User: My target is a nuclease from an Actinomycetota bacterium: MMTKASAGLLMPSESDSPFTTFTWTGAARRPLTTARLLELTGHTPDTVVEVVDLQHFFRNVAYRQPWHDRQQARDVRKFERLLRVIERHLTDVQVYRVGTVRIDAYLVGRCGNDLTGLQTVLIET

The starting minibinder is: NRLLRRLFRLLRFLRRAARGERERYRRARRRGRKEETRQAEEILDLLRQFFYFVKSQIRRNFPGAVNFDAFFRRRQ

Modelled complex:
Amino acid sequence: MMTKASAGLLMPSESDSPFTTFTWTGAARRPLTTARLLELTGHTPDTVVEVVDLQHFFRNVAYRQPWHDRQQARDVRKFERLLRVIERHLTDVQVYRVGTVRIDAYLVGRCGNDLTGLQTVLIET
Amino acid sequence: NRLLRRLFRLLRFLRRAARGERERYRRARRRGRKEETRQAEEILDLLRQFFYFVKSQIRRNFPGAVNFDAFFRRRQ
């Protein structure tokens, strides 16, 4: 579901990066901390993490603008659909922005006893 | 190509401005200055929208000619 909804969609920043899915089996049995998030994702424990909500993360890509061409308008619709799919299938979704210049972004939600979602990369130099 | 170079100069300017506003945002948020944090985020959103607009103009006018990742990485 999320894999299909995100297929071919690129998250814009200074780069354009695809989304990939992940699942951390059983990880929803305890609350997710930033320390645990860093451990699960293989980042060092001192890595900077900013937590934002899902709507905030998509605020600049899921809104149509008057200057959008056809492709950009299609991308907005794809981002809107992706947001709906995430919200329909996952609960308690949070976005973990890990790092600063290269930001690994993890959109993490709960599905039963598992944590699952999408990851992408933002470049902000 | 003169137009392409000008558009990339604009992208670099917008990136620099966004970097400044990200620093302001982080400082204001850390200090609990809610109004300044909101203002910085609003400016950041405008800068990002302009950045995406310029990227879209490059893609429209020079389709397939540009890898944005490689271009920004090669800047010294």

How does it sit?

Reply: All structures and binding changes here are computed, not measured. On the binder's first helix, Arg15, Arg22 and Arg29 pair with target Glu14, Glu124 and Glu50. On its second, Glu41 and Asp45 pair with target Arg59, Tyr52 and Phe53 rest against target Pro12 and Trp67, and basic side chains reach target Asp16 and Asp69. This design is our reference until a candidate improves on it. Edits always name binder positions.

User: Binder Arg15 and Arg22 also hydrogen-bond to target Thr125, while Phe72 grazes target Glu14. With R15G/R22L/F72Y, is predicted binding stronger or weaker?

Reply: Weaker. Binder Tyr72 settles against target Ile123 and Thr125, but both arginines' salt bridges and hydrogen bonds disappear. Those losses probably outweigh the new packing.

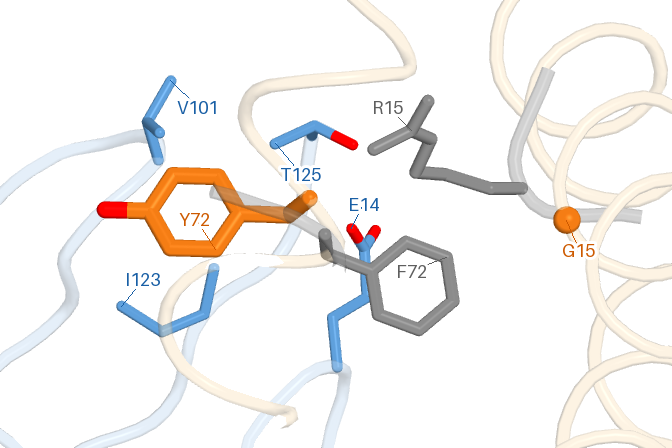
F72Y and R15G, old side chains gray and new orange, with target Glu14, Val101, Ile123 and Thr125 in blue. These views use one predicted model apiece and draw its polar contacts as dashes; the discussion ignores those that don't recur across predictions.

User: R22L/F51L/D69G replaces Arg22 along with Phe51 and binder Asp69, which lie against target Glu14 and Ser15. What is the predicted consequence, briefly?

Reply: A large decline. Binder Leu22 only brushes target Thr125, the other two positions lose steady contact, and the binder shifts. Giving up several footholds together is the likely cause.

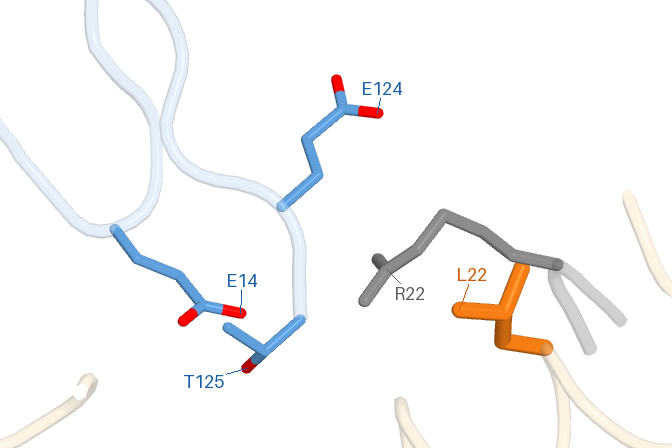
R22L with target Glu14, Glu124 and Thr125.

User: Binder Gln49, Tyr52 and Phe53 touch target Gln65, Pro12 and Trp67. Does Q49L/Y52R/F53A lose predicted affinity?

Reply: No, it is expected to hold about level, so the reference stays. Binder Ala53 hardly reaches target Trp67, but Leu49 now packs there, perhaps compensating. Binder Arg52 still touches target Pro12 and hydrogen-bonds to the backbone of target Asn60.

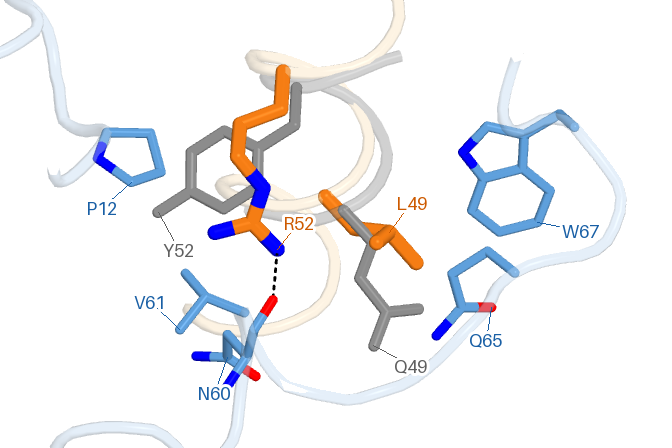
Y52R and Q49L with target Pro12, Asn60, Gln65 and Trp67.

User: Binder Tyr25 grazes target Glu50, and Lys55 bonds to target Asp16 and the Ser13 backbone. Would you expect Y25R/K55V to bind more strongly or more weakly?

Reply: More weakly, by the prediction. Binder Val55 makes neither bond, and Arg25 puts positive charge near target Arg97. Lost attraction and added repulsion could both contribute.

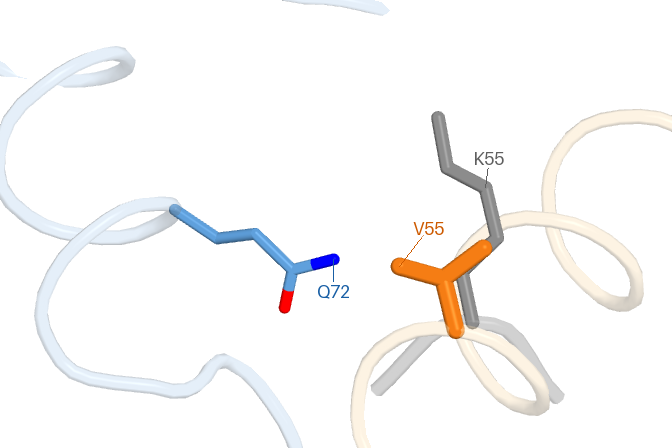
K55V with target Gln72, the old binder laid onto the new pose.

User: K55R/F72S changes that same lysine and Phe72, which skims target Glu14. What happens to modelled binding?

Reply: Improvement. This candidate becomes the reference. Binder Arg55 keeps the lysine's bonds, Ser72 has no steady contact, and Arg48 and Gln49 pick up target Asn60. Arginine's broad charged tip may suit target Asp16 better, though neither edit is tested alone.

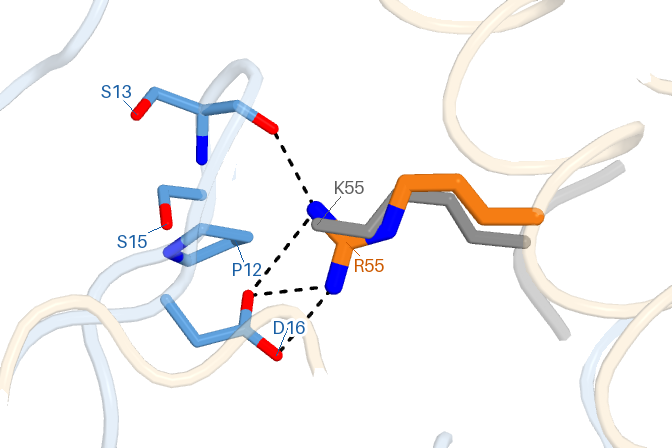
K55R with target Pro12, Ser13, Ser15 and Asp16.

User: Binder Tyr52 now touches target Pro12 and Trp67, while Ser56 scarcely reaches target Trp67 and Gln72. Does Y52W/S56R cost predicted affinity?

Reply: No, predicted affinity is roughly preserved, and the reference stands. Binder Trp52 spreads over target Pro12, Ser13, Asn60 and Val61, and Arg56 pairs with target Asp69. However, the pose moves and binder Arg48 and Gln49 lose contacts, possibly cancelling the gains.

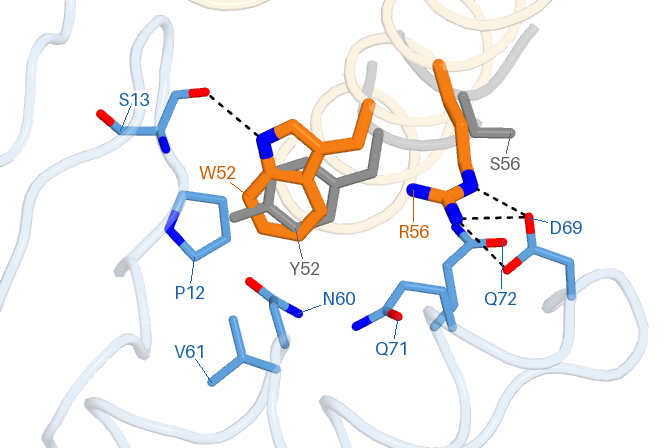
Y52W and S56R with target Pro12, Ser13, Asn60, Val61, Asp69 and Gln72.

User: Binder Glu23 and Gln57 have no steady target contact, while the Phe68 backbone bonds to target Ser15 and Asp16. Is E23Q/Q57L/F68P computed to be stronger or weaker?

Reply: Stronger, and all three edits carry forward. None of the new residues holds onto the target, so their own contacts don't explain it. The effect may be indirect: binder Arg15 and Ser56 gain hydrogen bonds to target Thr125 and Gln72.

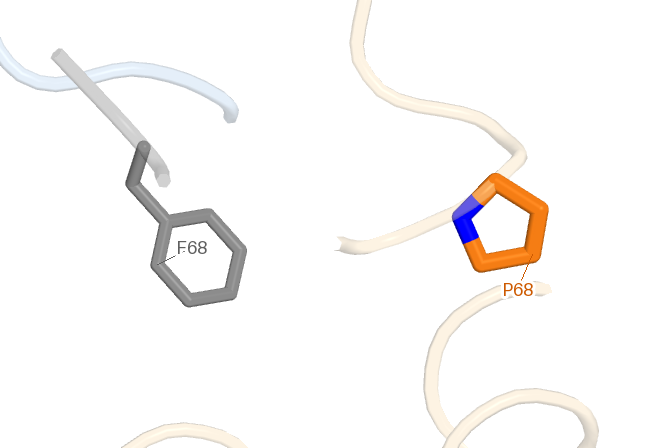
F68P, with the old binder laid onto the new pose and no target residue close enough to draw.

User: Binder Tyr52 sits against target Pro12, Ser13 and Trp67, bonding to that proline's backbone. How would you sum up the predicted effect of Y52W alone?

Reply: Improvement, giving a new reference. Binder Trp52 contacts target Pro12, Asn60, Val61 and Trp67 and hydrogen-bonds to the target's Ser13 backbone. The larger ring probably fills the space between the target's loop and helix better while still offering a hydrogen-bond donor.

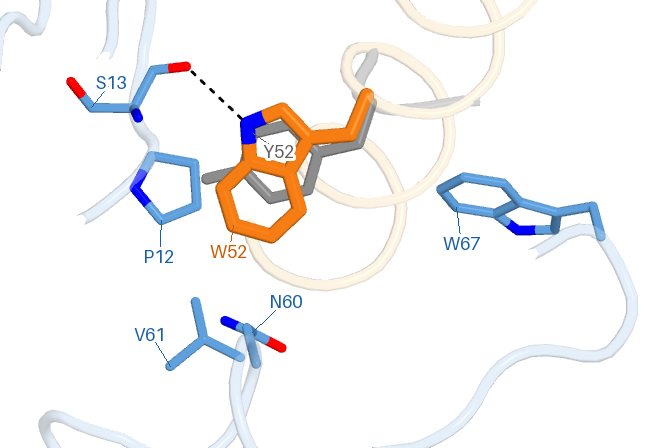
Y52W with target Pro12, Ser13, Asn60, Val61 and Trp67.

User: Binder Glu41 bonds to target His56 and Arg59, and binder Ser56 touches target Trp67 and Gln72. Does E41Y/S56R lose modelled affinity?

Reply: Yes, a large loss is predicted. Binder Tyr41 merely leans on target His56, and binder Arg56 on target Gln72. Packing apparently cannot replace the salt bridge and hydrogen bonds at these polar sites.

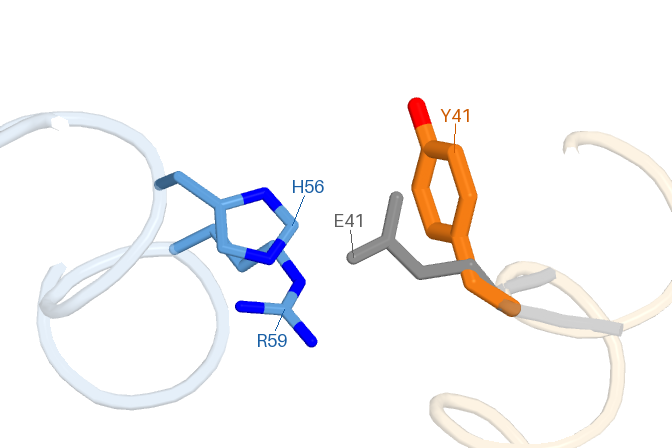
E41Y with target His56 and Arg59.

User: Binder Gln49 contacts target Gln65 and the Asn60 backbone, and Phe53 rests on target Trp67. Would Q49Y/F53W strengthen or weaken predicted binding?

Reply: Weaken it greatly. Binder Tyr49 hydrogen-bonds to target Gln65 and Trp53 still meets target Trp67, but Asp45, Trp52 and Ser56 on the binder each lose a contact. The bulkier pair may unseat its neighbours.

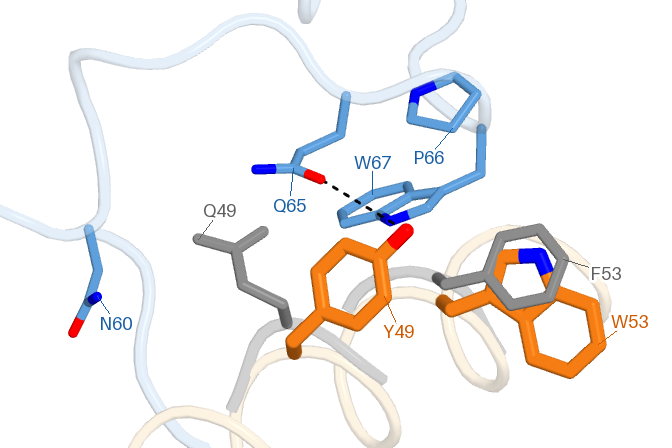
Q49Y and F53W with target Asn60, Gln65, Pro66 and Trp67.

User: Binder Arg22 now forms salt bridges with both target Glu14 and Glu124. What is the short prediction for R22M?

Reply: A steep decline. Binder Met22 only brushes target Arg97 and Glu124, and binder Arg15 loses its salt bridge too. Methionine is long but neutral, which suggests that charge matters here.

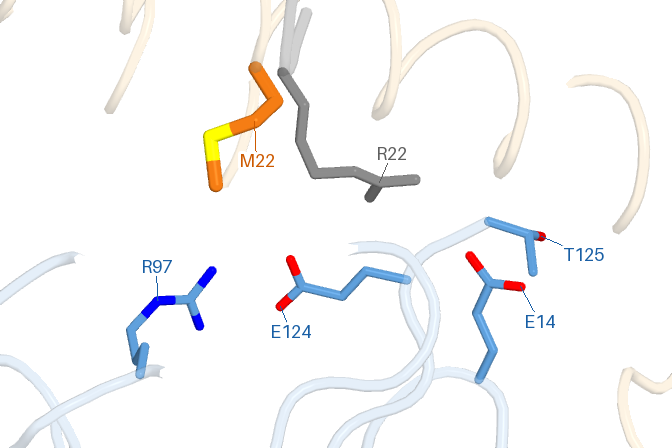
R22M with target Glu14, Arg97, Glu124 and Thr125.

User: Binder Arg48 lies near target Arg59, another positive charge. Is R48S expected to lose affinity?

Reply: Yes, predicted affinity falls. Binder Ser48 has no lasting contact, and Trp52 slips off target Val61. Separating like charges would ordinarily help, so the contacts at position 48 don't explain this result.

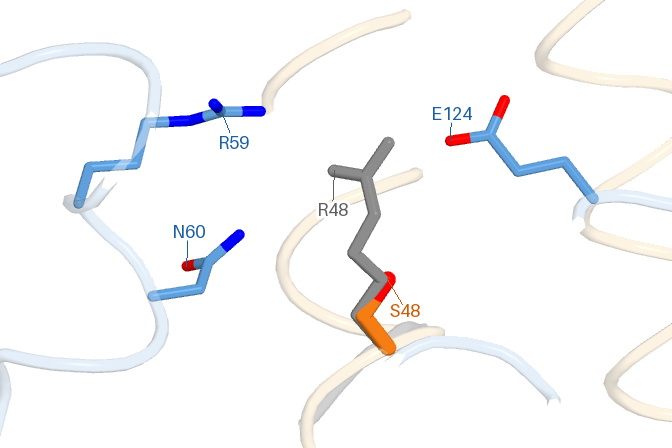
R48S with target Arg59, Asn60 and Glu124.

User: If R22A replaces the arginine between target Glu14 and Glu124, is the modelled binder stronger or weaker?

Reply: Far weaker. Binder Ala22 reaches neither glutamate, and Phe71 lets go of target Val101 and Thr125. Short and long neutral side chains both fare badly, again pointing to the salt bridges.

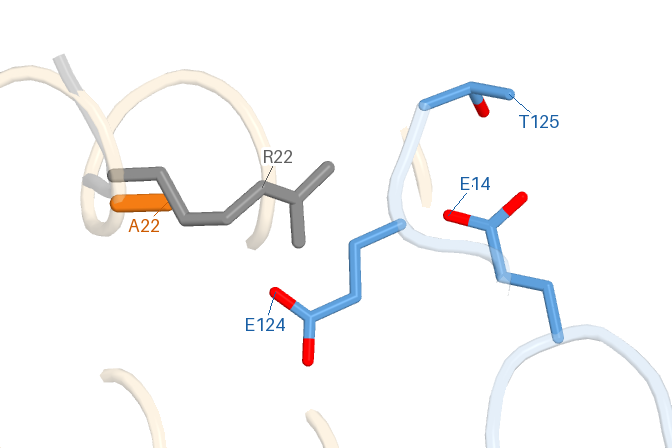
R22A with target Glu14, Glu124 and Thr125.

User: Binder Arg19 lies against target Thr125, and Gln49 touches target Asn60 and Gln65. Briefly, what is predicted for R19L/Q49F?

Reply: A large decline. Binder Leu19 hardly reaches target Thr125, and Phe49 stays against target Gln65 but cannot make glutamine's hydrogen bond. Binder Arg22 also loses its bridge to target Glu124, so disruption on both helices may contribute.

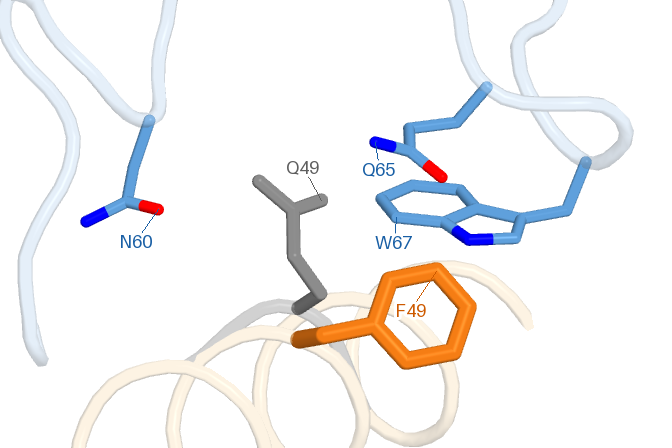
Q49F with target Asn60, Gln65 and Trp67.

User: Binder Arg22 holds its two glutamates, Arg26 has no steady partner, and Asp45 bonds to target Arg59 and Asn60. Does R22I/R26E/D45E lose predicted affinity?

Reply: Yes, the computed loss is large. Binder Ile22 and Glu26 make no stable contact, Glu45 only skims target Tyr63 and Gln65, and the pose shifts. Losing salt bridges on both helices probably lets the binder slide.

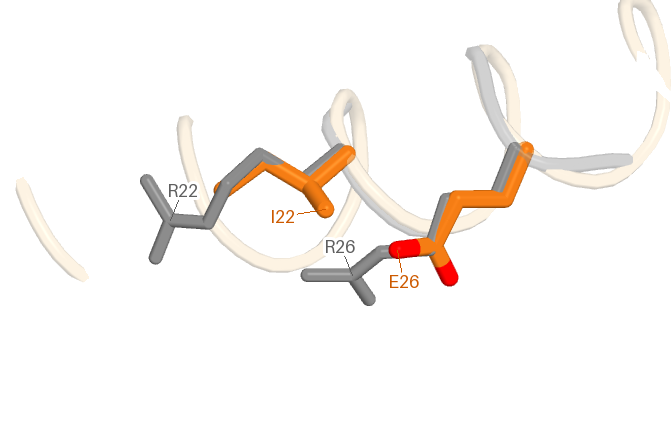
R22I and R26E, with the old binder laid onto the new pose and no target residue close enough to draw.

User: Binder Phe53 rests against target Trp67. Would F53V give stronger or weaker predicted binding?

Reply: Much weaker. Binder Val53 still touches that tryptophan, but Ser56 loses target Trp67 and Gln72, and Gln49 loses target Gln65. The phenyl ring may help seat this stretch of helix. Alanine is tolerated in the earlier candidate, but there binder Leu49 supplies packing and position 52 differs.

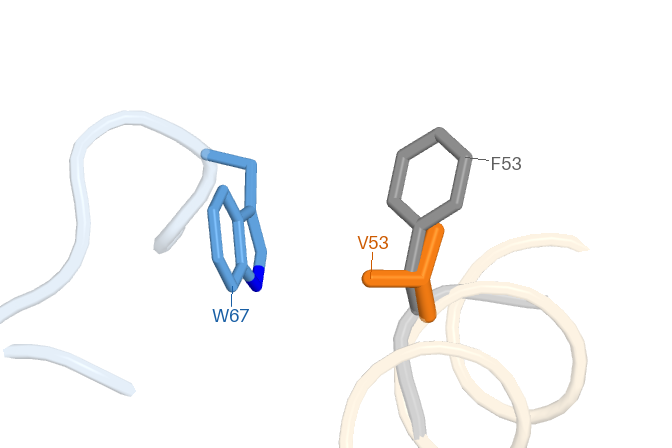
F53V with target Trp67.

User: Binder Tyr25 hydrogen-bonds to target Glu50, Arg48 neighbours target Arg59, and Phe53 meets target Trp67. How would you describe the predicted effect of Y25F/R48N/F53W?

Reply: A sharp decline. Binder Phe25 lacks the bonding hydroxyl, Asn48 has no steady partner, and Trp53 moves onto target Gln72. Binder Arg29 and Glu41 also lose packing, so the cost is plausibly shared.

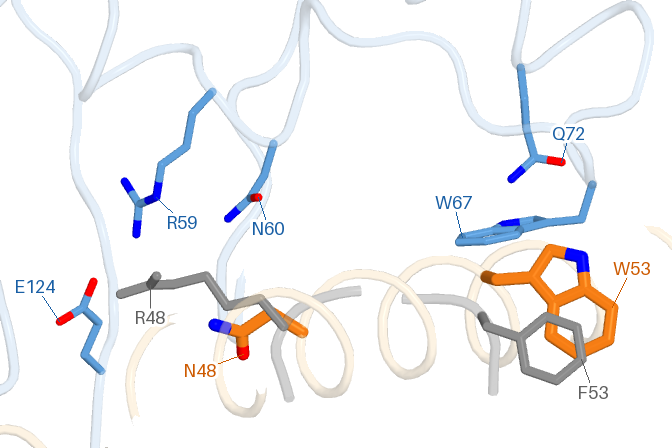
F53W and R48N with target Arg59, Asn60, Trp67, Gln72 and Glu124.

User: Which design comes out best overall?

Reply: The one carrying E23Q/Y52W/K55R/Q57L/F68P/F72S. It is predicted to bind far better than the start, with a confidently modelled interface.

Its sequence is: NRLLRRLFRLLRFLRRAARGERQRYRRARRRGRKEETRQAEEILDLLRQFFWFVRSLIRRNFPGAVNPDAFSRRRQ

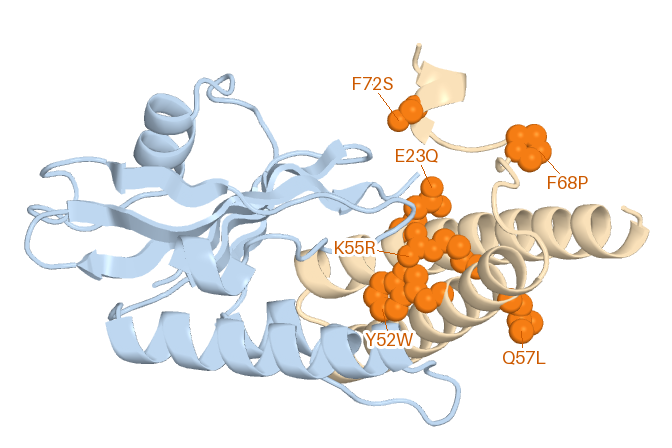
The whole final complex, target pale blue and binder pale orange, with side chains that differ from the start as orange spheres.

User: What does this target want from a binder?

Reply: The predictions favor matched charges around an aromatic centre. On the binder's first helix, the clearest need is Arg22, between target Glu14 and Glu124. Binder Arg15, Tyr25 and Arg29 add polar contacts to target glutamates, though their individual worth is untested.

On the second helix, single edits support Trp52 between the target's loop and helix, Phe53 against target Trp67, and Arg48 despite its positive neighbour. Combined edits suggest keeping binder Glu41 and Asp45 opposite target Arg59, Arg55 opposite target Asp16, and the hydrogen-bonding Gln49 and Ser56.

The predictions argue against neutral side chains at binder position 22, valine at 53, and combinations that put aromatic rings at 41 or 49. Above all, they favor adding packing only where the existing salt bridges survive.